# An antibody Fv against a ComFB family protein

A tryptophan sat on the helical face of the target, a cyanobacterial late competence development ComFB family protein, amid small alanines and charged side chains. The starting antibody Fv lay across this face. All structures and outcomes here were computed, and none was measured.

Target: MSFINKPVPHYLNAMEQLAIEEIEQQLEKLPKNIAQSINKHEAIAYTLNRLPPLYATTLEGYSWQQQRARETLKDLISKAASWGIKAAQRKRKACSYGSATTF

Starting Fv: VH: QVQLQETGGGLVQPGASMKLSCKASGFTFTTYDFYWVRQRPGQGLEWVAWIPTDFDTSDYNDKVKGRATITRDTSSNTAYLQMSSLTSEDTAVYYCARENLTATYWGQGTTVTVSS VL: DIVLTQTPLTLPVSPGQRATISCRASQSLSGTSISFLQWYQQKPGQPPKLLVYWGSKLASGVPARFSGSGSGTDFTLTIHPVEPEDFATYFCQQLDSIPYTFGGGTKLEIK

In silico complex, binder last:
Amino acid sequence: MSFINKPVPHYLNAMEQLAIEEIEQQLEKLPKNIAQSINKHEAIAYTLNRLPPLYATTLEGYSWQQQRARETLKDLISKAASWGIKAAQRKRKACSYGSATTF
Amino acid sequence: QVQLQETGGGLVQPGASMKLSCKASGFTFTTYDFYWVRQRPGQGLEWVAWIPTDFDTSDYNDKVKGRATITRDTSSNTAYLQMSSLTSEDTAVYYCARENLTATYWGQGTTVTVSS
Amino acid sequence: DIVLTQTPLTLPVSPGQRATISCRASQSLSGTSISFLQWYQQKPGQPPKLLVYWGSKLASGVPARFSGSGSGTDFTLTIHPVEPEDFATYFCQQLDSIPYTFGGGTKLEIK
């Protein structure tokens, strides 16, 4: 039996991966040209800002938080992702070729 | 406790403009969407405009597109609705609301009367 | 935009009876267990008051005689027994997608 239980560096928000997965699944259901026009990072940020954070400091804690969220928060994660995609889609009414300042 | 306060209603002449304010107060850990809903006398509820607090985006009901502008000021936690070219069909009680999936809050409304 | 169609437009009932108000959506409002449909009560001169959220959950302080049910595109608000203070207009609102549209309303009247 291998020992792979190492703590994550400092802390991780288990909700981030759940939000990213849900947004990617919903984008796959859209027409390709529409999905490609959506700023995925803006949709993820919108989504995370409306969901509870699930910080953990160990892989076991992270896994437990993800499992609990999949069982109890699925509809809310899915709806927040849907709202985030729609909000990010609306920002594209006029095309901008300049870049915004980003991290 | 979250509270919403609309101001800026009153009597206006046809063809004039108005600016409504919705000040949100109270403690919040989350971001939310502001939206304006109006109710004409004896009629149902009709969404007017929508703006989230965390993005520069907005949307409008087709009946007000081109003459309405929704904005927000994050430093004062206030949303605004400006409308121009007012007609008697814009006479209504205007409510602001906020929504973040877990809670919906409404203001008390402000009345706009457009009369000749 | 999602269209919500309420029936009936006017519902005469007597106190003590059951009132049933229907809201039909132009697309599904339901996830796995939550429906993104809310019900409001509105009395003249007052803002709408939230009664039901997530399709079937009672808002705080709402009497147990109110209930929401349904899924997919078909939703129902039930009031049983109807009390004198329940005569008002009732609206549904969807939160499935922006913009958050409303049904046309149902006026509950004394028979």

Numbering runs sequentially along each chain, rather than by an antibody scheme. Binder residues carry VH or VL, and unprefixed residues are the target's. Each mutant was made from, and compared with, the best design so far, called the template.

## Trp83 and its surroundings

VH E99W replaced a CDR-H3 glutamate that lay against Trp83. In the model, it appeared to leave binding no better or worse, and the template stood. The tryptophan also met Trp83, and contacts formed elsewhere with Tyr46 and Leu76, apparently without net benefit.

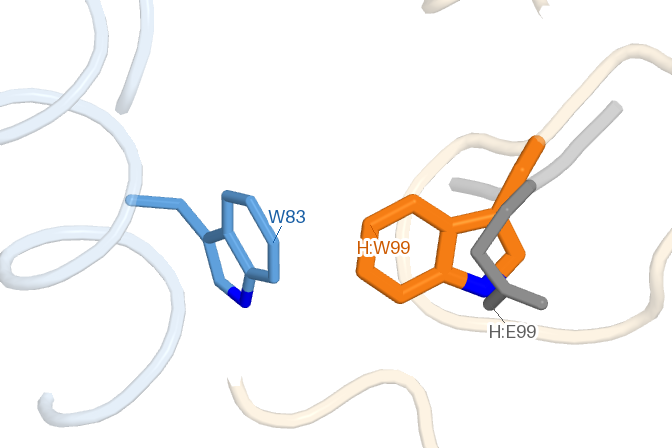
VH E99W beside Trp83, with the old side chain gray, the new one orange and target residues blue. The close-ups each come from a single predicted structure, whose polar contacts are dashed; only those that persist from model to model count as bonds in the text.

VH D33N removed the charge from a CDR-H1 aspartate that hydrogen-bonded to Tyr46 and formed a salt bridge with Arg50. Engineered into the template, it loosened predicted binding. The mutant could not be placed reliably, but since asparagine keeps aspartate's shape, the charge probably mattered.

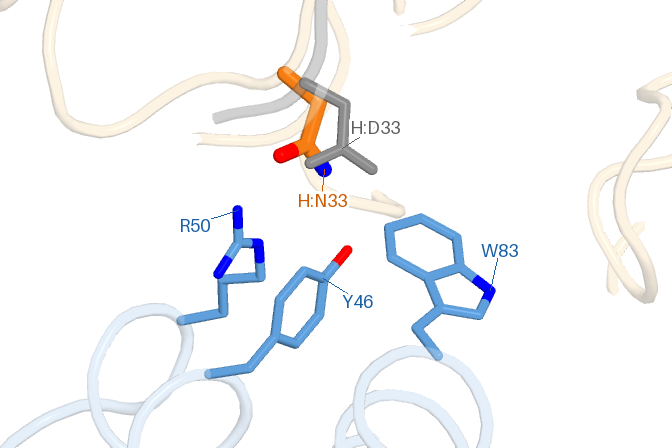
VH D33N laid onto the template's pose, with Tyr46, Arg50 and Trp83.

VH L101Y/VL S33Y changed a CDR-H3 leucine resting on Lys79, Ala80 and Trp83, and a CDR-L1 serine hydrogen-bonded to Asp75. This mutant probably bound less strongly, according to the prediction. Its placement was uncertain, and either bulky ring might have crowded the helix.

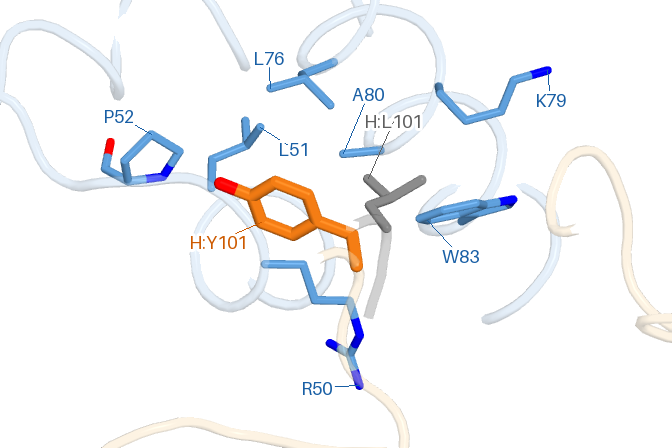
VH L101Y near Leu76, Lys79, Ala80 and Trp83.

VL I98F replaced a CDR-L3 isoleucine that touched Arg90 and made backbone hydrogen bonds with Lys86 and Arg90. My reading of the model was that it greatly strengthened binding, and it became the template. The phenylalanine settled against Trp83 and Lys86, where a flat ring can suit both an indole and a lysine's aliphatic stem. That fit may have outweighed the lost hydrogen bonds and the lost salt bridge from VH Asp59 to Arg90.

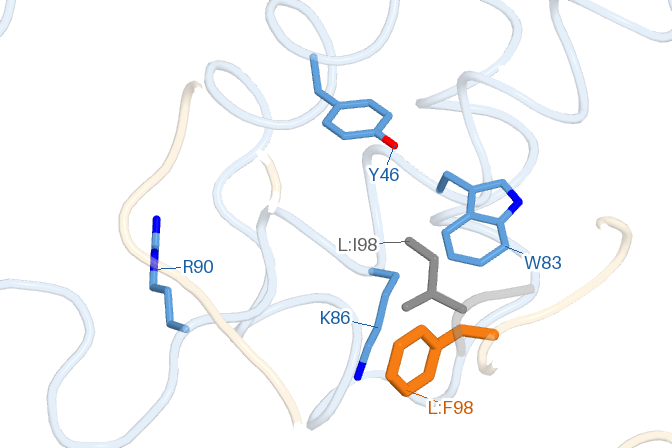
VL I98F with Tyr46, Trp83, Lys86 and Arg90.

## Ala87, Leu76 and Arg50

VH T57L enlarged a CDR-H2 threonine lying on Ala87. Compared with the template, its predicted binding was judged far worse. No dependable pose emerged, though a close approach to alanine may leave little room for leucine.

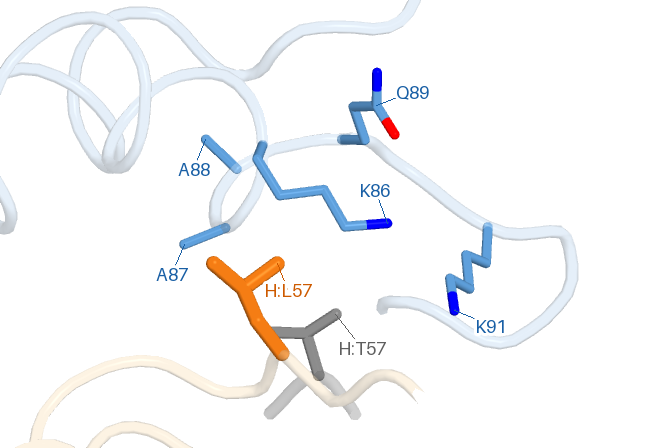
VH T57L laid onto the template's pose, near Lys86, Ala87 and Ala88.

VL I34S altered a CDR-L1 isoleucine that touched Asp75 and Leu76 and hydrogen-bonded to Asp75 through the backbone. It amounted to a downgrade in predicted binding. Serine kept the Asp75 contacts but no longer reached Leu76. Although VH Leu101 now touched that leucine, the lost nonpolar cover was the likely cost.

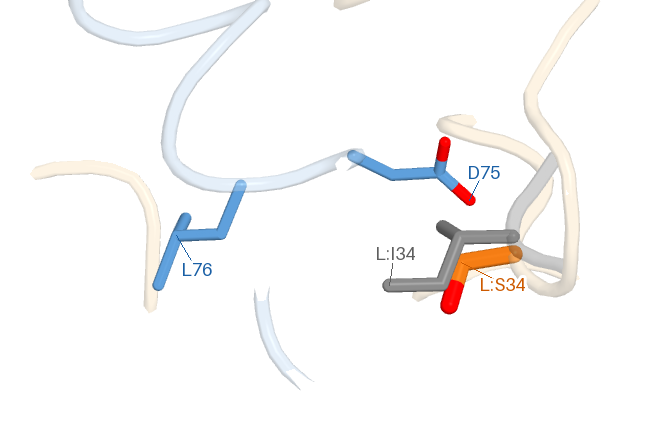
VL I34S beside Asp75 and Leu76.

VH D33W/D56M replaced the aspartate engaging Tyr46 and Arg50, along with a CDR-H2 aspartate that only grazed Ser96. In the model, the pair appeared to leave the Fv much worse at binding. Its position on the target was unresolved. Losing the Arg50 salt bridge would fit the VH D33N result, but the methionine could also have contributed.

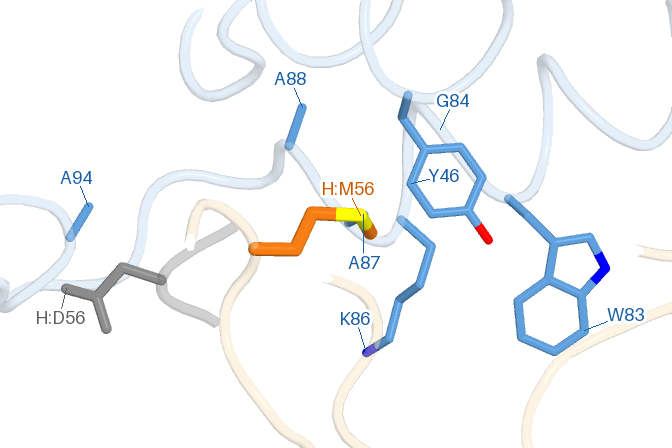
VH D56M laid onto the template's pose, near Lys86, Ala87 and Ala88.

## The CDR3 loops at Trp83

VH E99L replaced the CDR-H3 glutamate, which by now had no persistent target contact. Built into the template, it tightened predicted binding and was carried forward. The leucine made no persistent contact either, so the cause was unclear. Elsewhere, VH Leu101 reached Leu76 and VH Phe55 reached Ala87, while other contacts lapsed. Shedding a charge may have helped, but the earlier tryptophan had done that without gain, so size or context presumably mattered too.

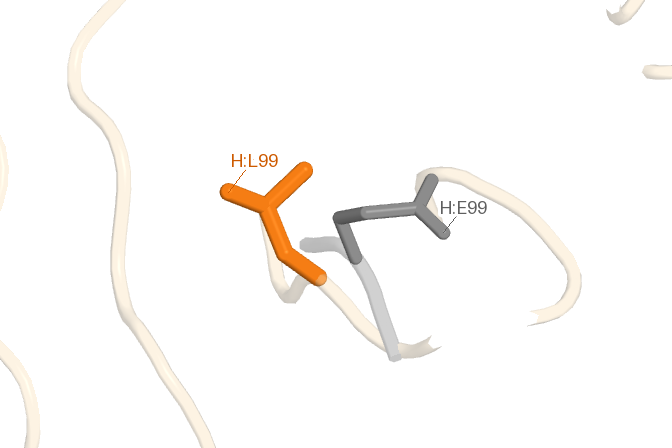
VH E99L, with no target residue close enough to be drawn.

VH L101A shortened the leucine spanning Leu76, Lys79, Ala80 and Trp83. By the prediction, this mutant probably bound far less strongly. Alanine reached only Trp83, and VL Leu95 lost its packing against that ring. The leucine seemed to fill a nonpolar hollow that a methyl group could not.

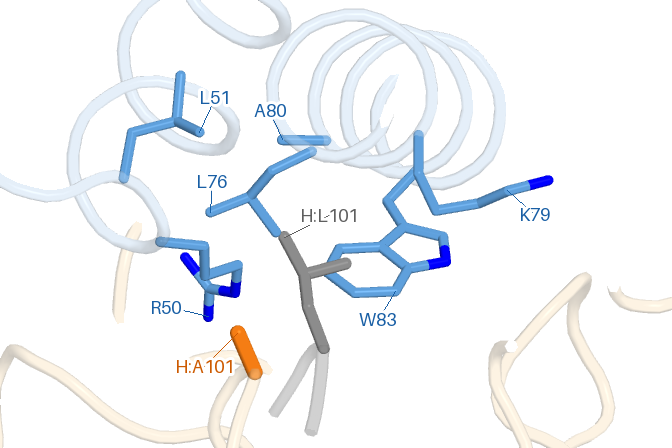
VH L101A with Leu76, Lys79, Ala80 and Trp83.

VL Y100T removed a CDR-L3 ring that leaned on Trp83. I took the model to show binding essentially unchanged, and the template kept its tyrosine. Threonine only brushed Trp83, but VL Phe98 regained contact with the indole and may have compensated.

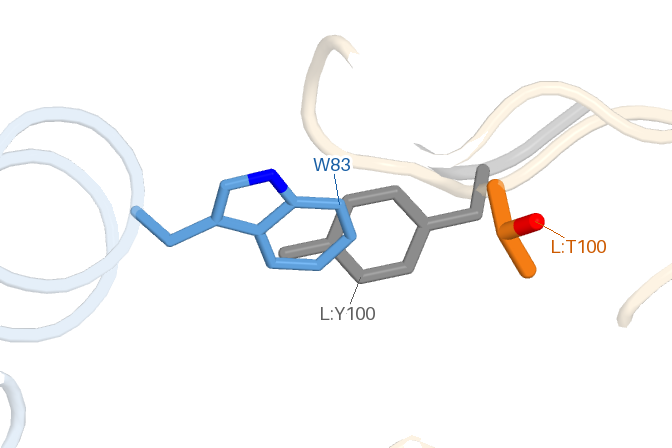
VL Y100T beside Trp83.

## The polar contacts and CDR-L3

VH D54T/VL I34V changed a CDR-H2 aspartate that touched Tyr46, hydrogen-bonded to Asn49 and paired with Arg50, plus the isoleucine on Asp75 and Leu76. Set against the template, its computed binding was judged much worse. The pose shifted, threonine held no lasting contact, and valine kept Asp75 but missed Leu76. Both losses were plausible causes, and their shares could not be separated.

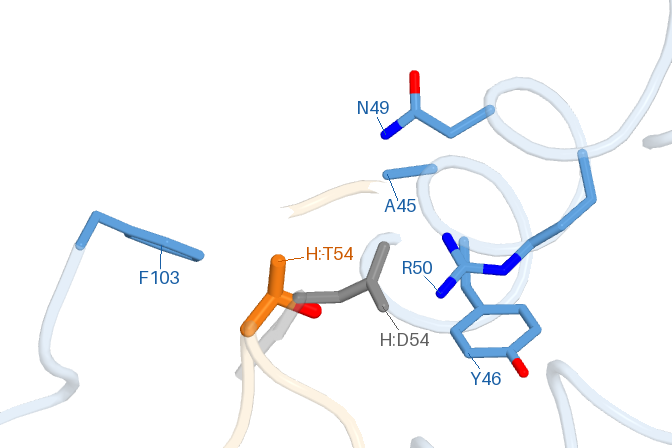
VH D54T near Tyr46, Asn49 and Arg50.

VL D96P replaced a CDR-L3 aspartate that formed a salt bridge with Lys79 and backbone hydrogen bonds with Lys79 and Trp83. It was a steep downgrade in predicted binding. The model found no trustworthy placement. Proline removes the charge and constrains the backbone, and either could have disrupted this loop's hold.

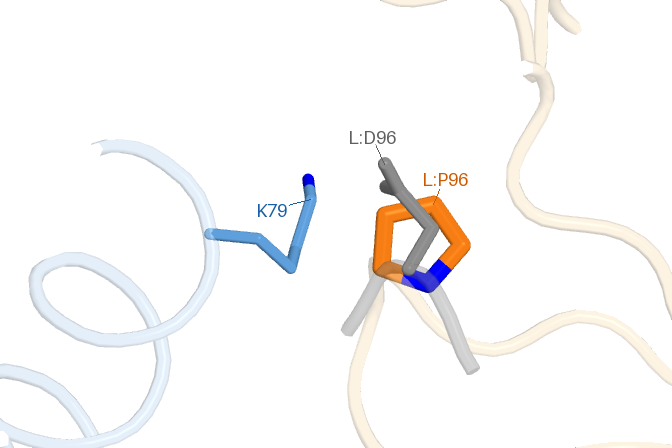
VL D96P laid onto the template's pose, beside Lys79.

VH Y32N/VL S33L altered a CDR-H1 tyrosine that just reached Arg50 and the serine bonded to Asp75. The modelled Fv appeared far worse at binding. Leucine touched Thr72 and kept the backbone bond to Asp75, but lacked the hydroxyl for the side-chain bond. The asparagine held no contact, and VH packing on Tyr46 and Ala87 thinned, so either replacement could have been responsible.

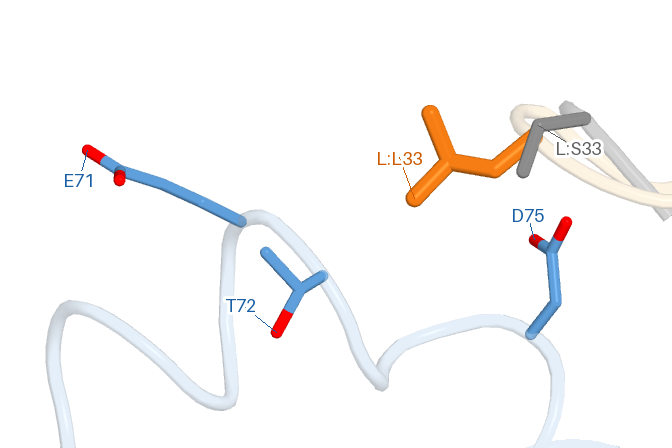
VL S33L with Glu71, Thr72 and Asp75.

VL F98V shrank the CDR-L3 phenylalanine, which showed no stable target contact in this template. The replacement sharply loosened predicted binding. Valine skimmed Lys86 and Arg90, and VL Ser33 lost its side-chain bond to Asp75. Local contacts did not explain so large a drop, but both valine and isoleucine had trailed phenylalanine, suggesting a preference for the ring over beta-branched side chains.

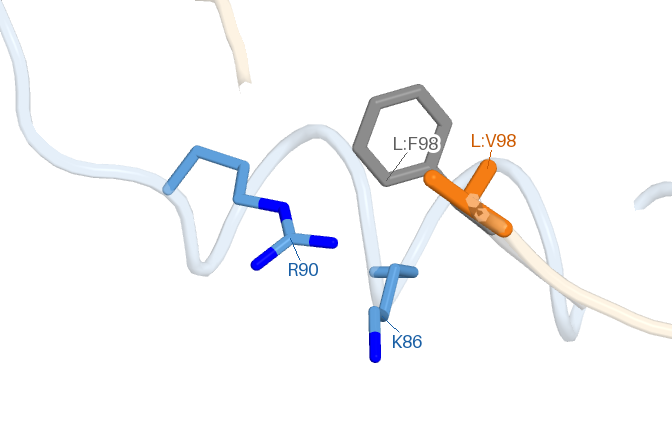
VL F98V near Lys86 and Arg90.

## The flanks at Tyr46 and Asp75

VH F55M/N100L replaced a CDR-H2 phenylalanine lying across Glu42, Tyr46, Ala87 and Ala88, and a CDR-H3 asparagine at the fringe of Trp83. This mutant was expected to bind more strongly, and it became the template. Methionine kept all but Ala88, leucine remained marginal to Trp83, and VH Thr31 touched Asn49. A flexible methionine or a less polar CDR-H3 may have helped, but neither replacement was tried alone.

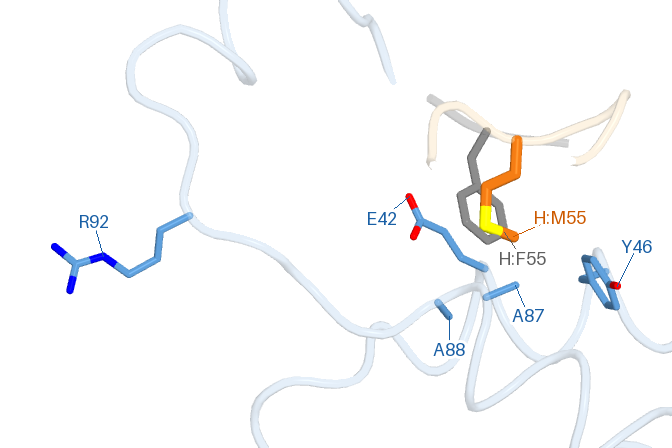
VH F55M among Glu42, Tyr46, Ala87 and Ala88.

VL F36V reduced a CDR-L1 phenylalanine covering Asp75, Leu76 and Lys79. My inference from the model was that it greatly weakened binding. Valine retained only Lys79, while VL Thr32 lost its hydrogen bonds to Asp75 and VL Ser33 lost its backbone bond. The ring probably both covered the helix and held the loop in place.

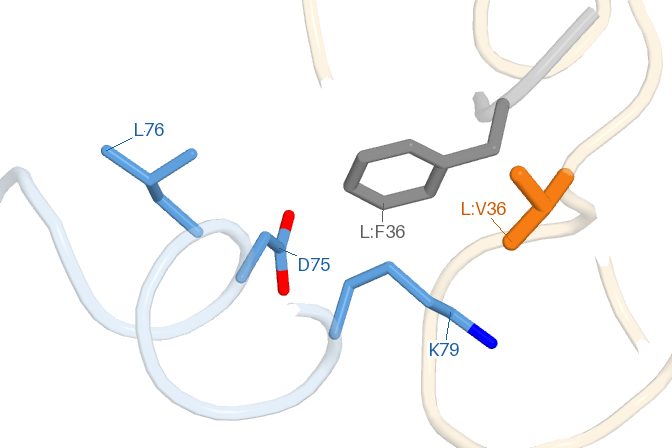
VL F36V with Asp75, Leu76 and Lys79.

## The whole interface

The best design carried VL I98F and VH F55M/E99L/N100L. It was predicted to bind far better than the starting Fv, with a confidently modelled interface.

Final Fv: VH: QVQLQETGGGLVQPGASMKLSCKASGFTFTTYDFYWVRQRPGQGLEWVAWIPTDMDTSDYNDKVKGRATITRDTSSNTAYLQMSSLTSEDTAVYYCARLLLTATYWGQGTTVTVSS VL: DIVLTQTPLTLPVSPGQRATISCRASQSLSGTSISFLQWYQQKPGQPPKLLVYWGSKLASGVPARFSGSGSGTDFTLTIHPVEPEDFATYFCQQLDSFPYTFGGGTKLEIK

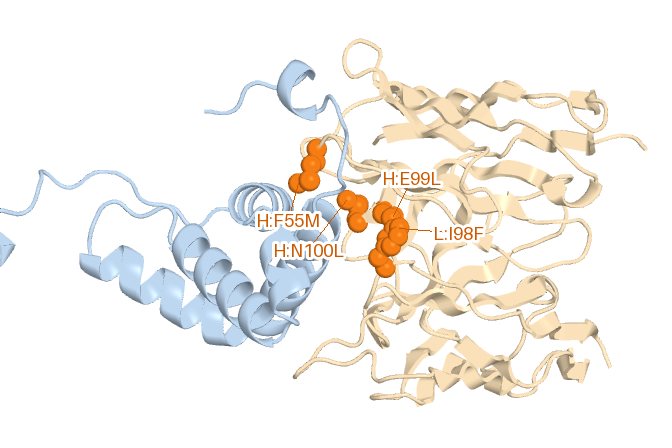
The final complex, with the target pale blue, the binder pale orange and side chains that differ from the start as orange spheres.

The predictions favored substantial nonpolar side chains along the surface from Leu76 to Lys86: leucine at VH 101, isoleucine at VL 34, and phenylalanines at VL 36 and VL 98. Leucine was preferred at VH 99, which touched Trp83 in the final model, whereas the ring at VL 100 seemed dispensable. VH Met55 and VH Leu100 were supported only as a pair.

Around that core, they favored matching the target's charges, with VH Asp33 facing Arg50, VL Asp96 facing Lys79, and CDR-L1 hydrogen-bonding to Asp75. Keeping VH Asp54 and VL Ser33 also looked prudent, although both were changed only in double mutants. They argued against shrinking the nonpolar residues at VH 101, VL 34, VL 36 or VL 98, neutralizing VH Asp33, placing proline at VL 96, or putting a bulkier leucine at VH 57 against Ala87.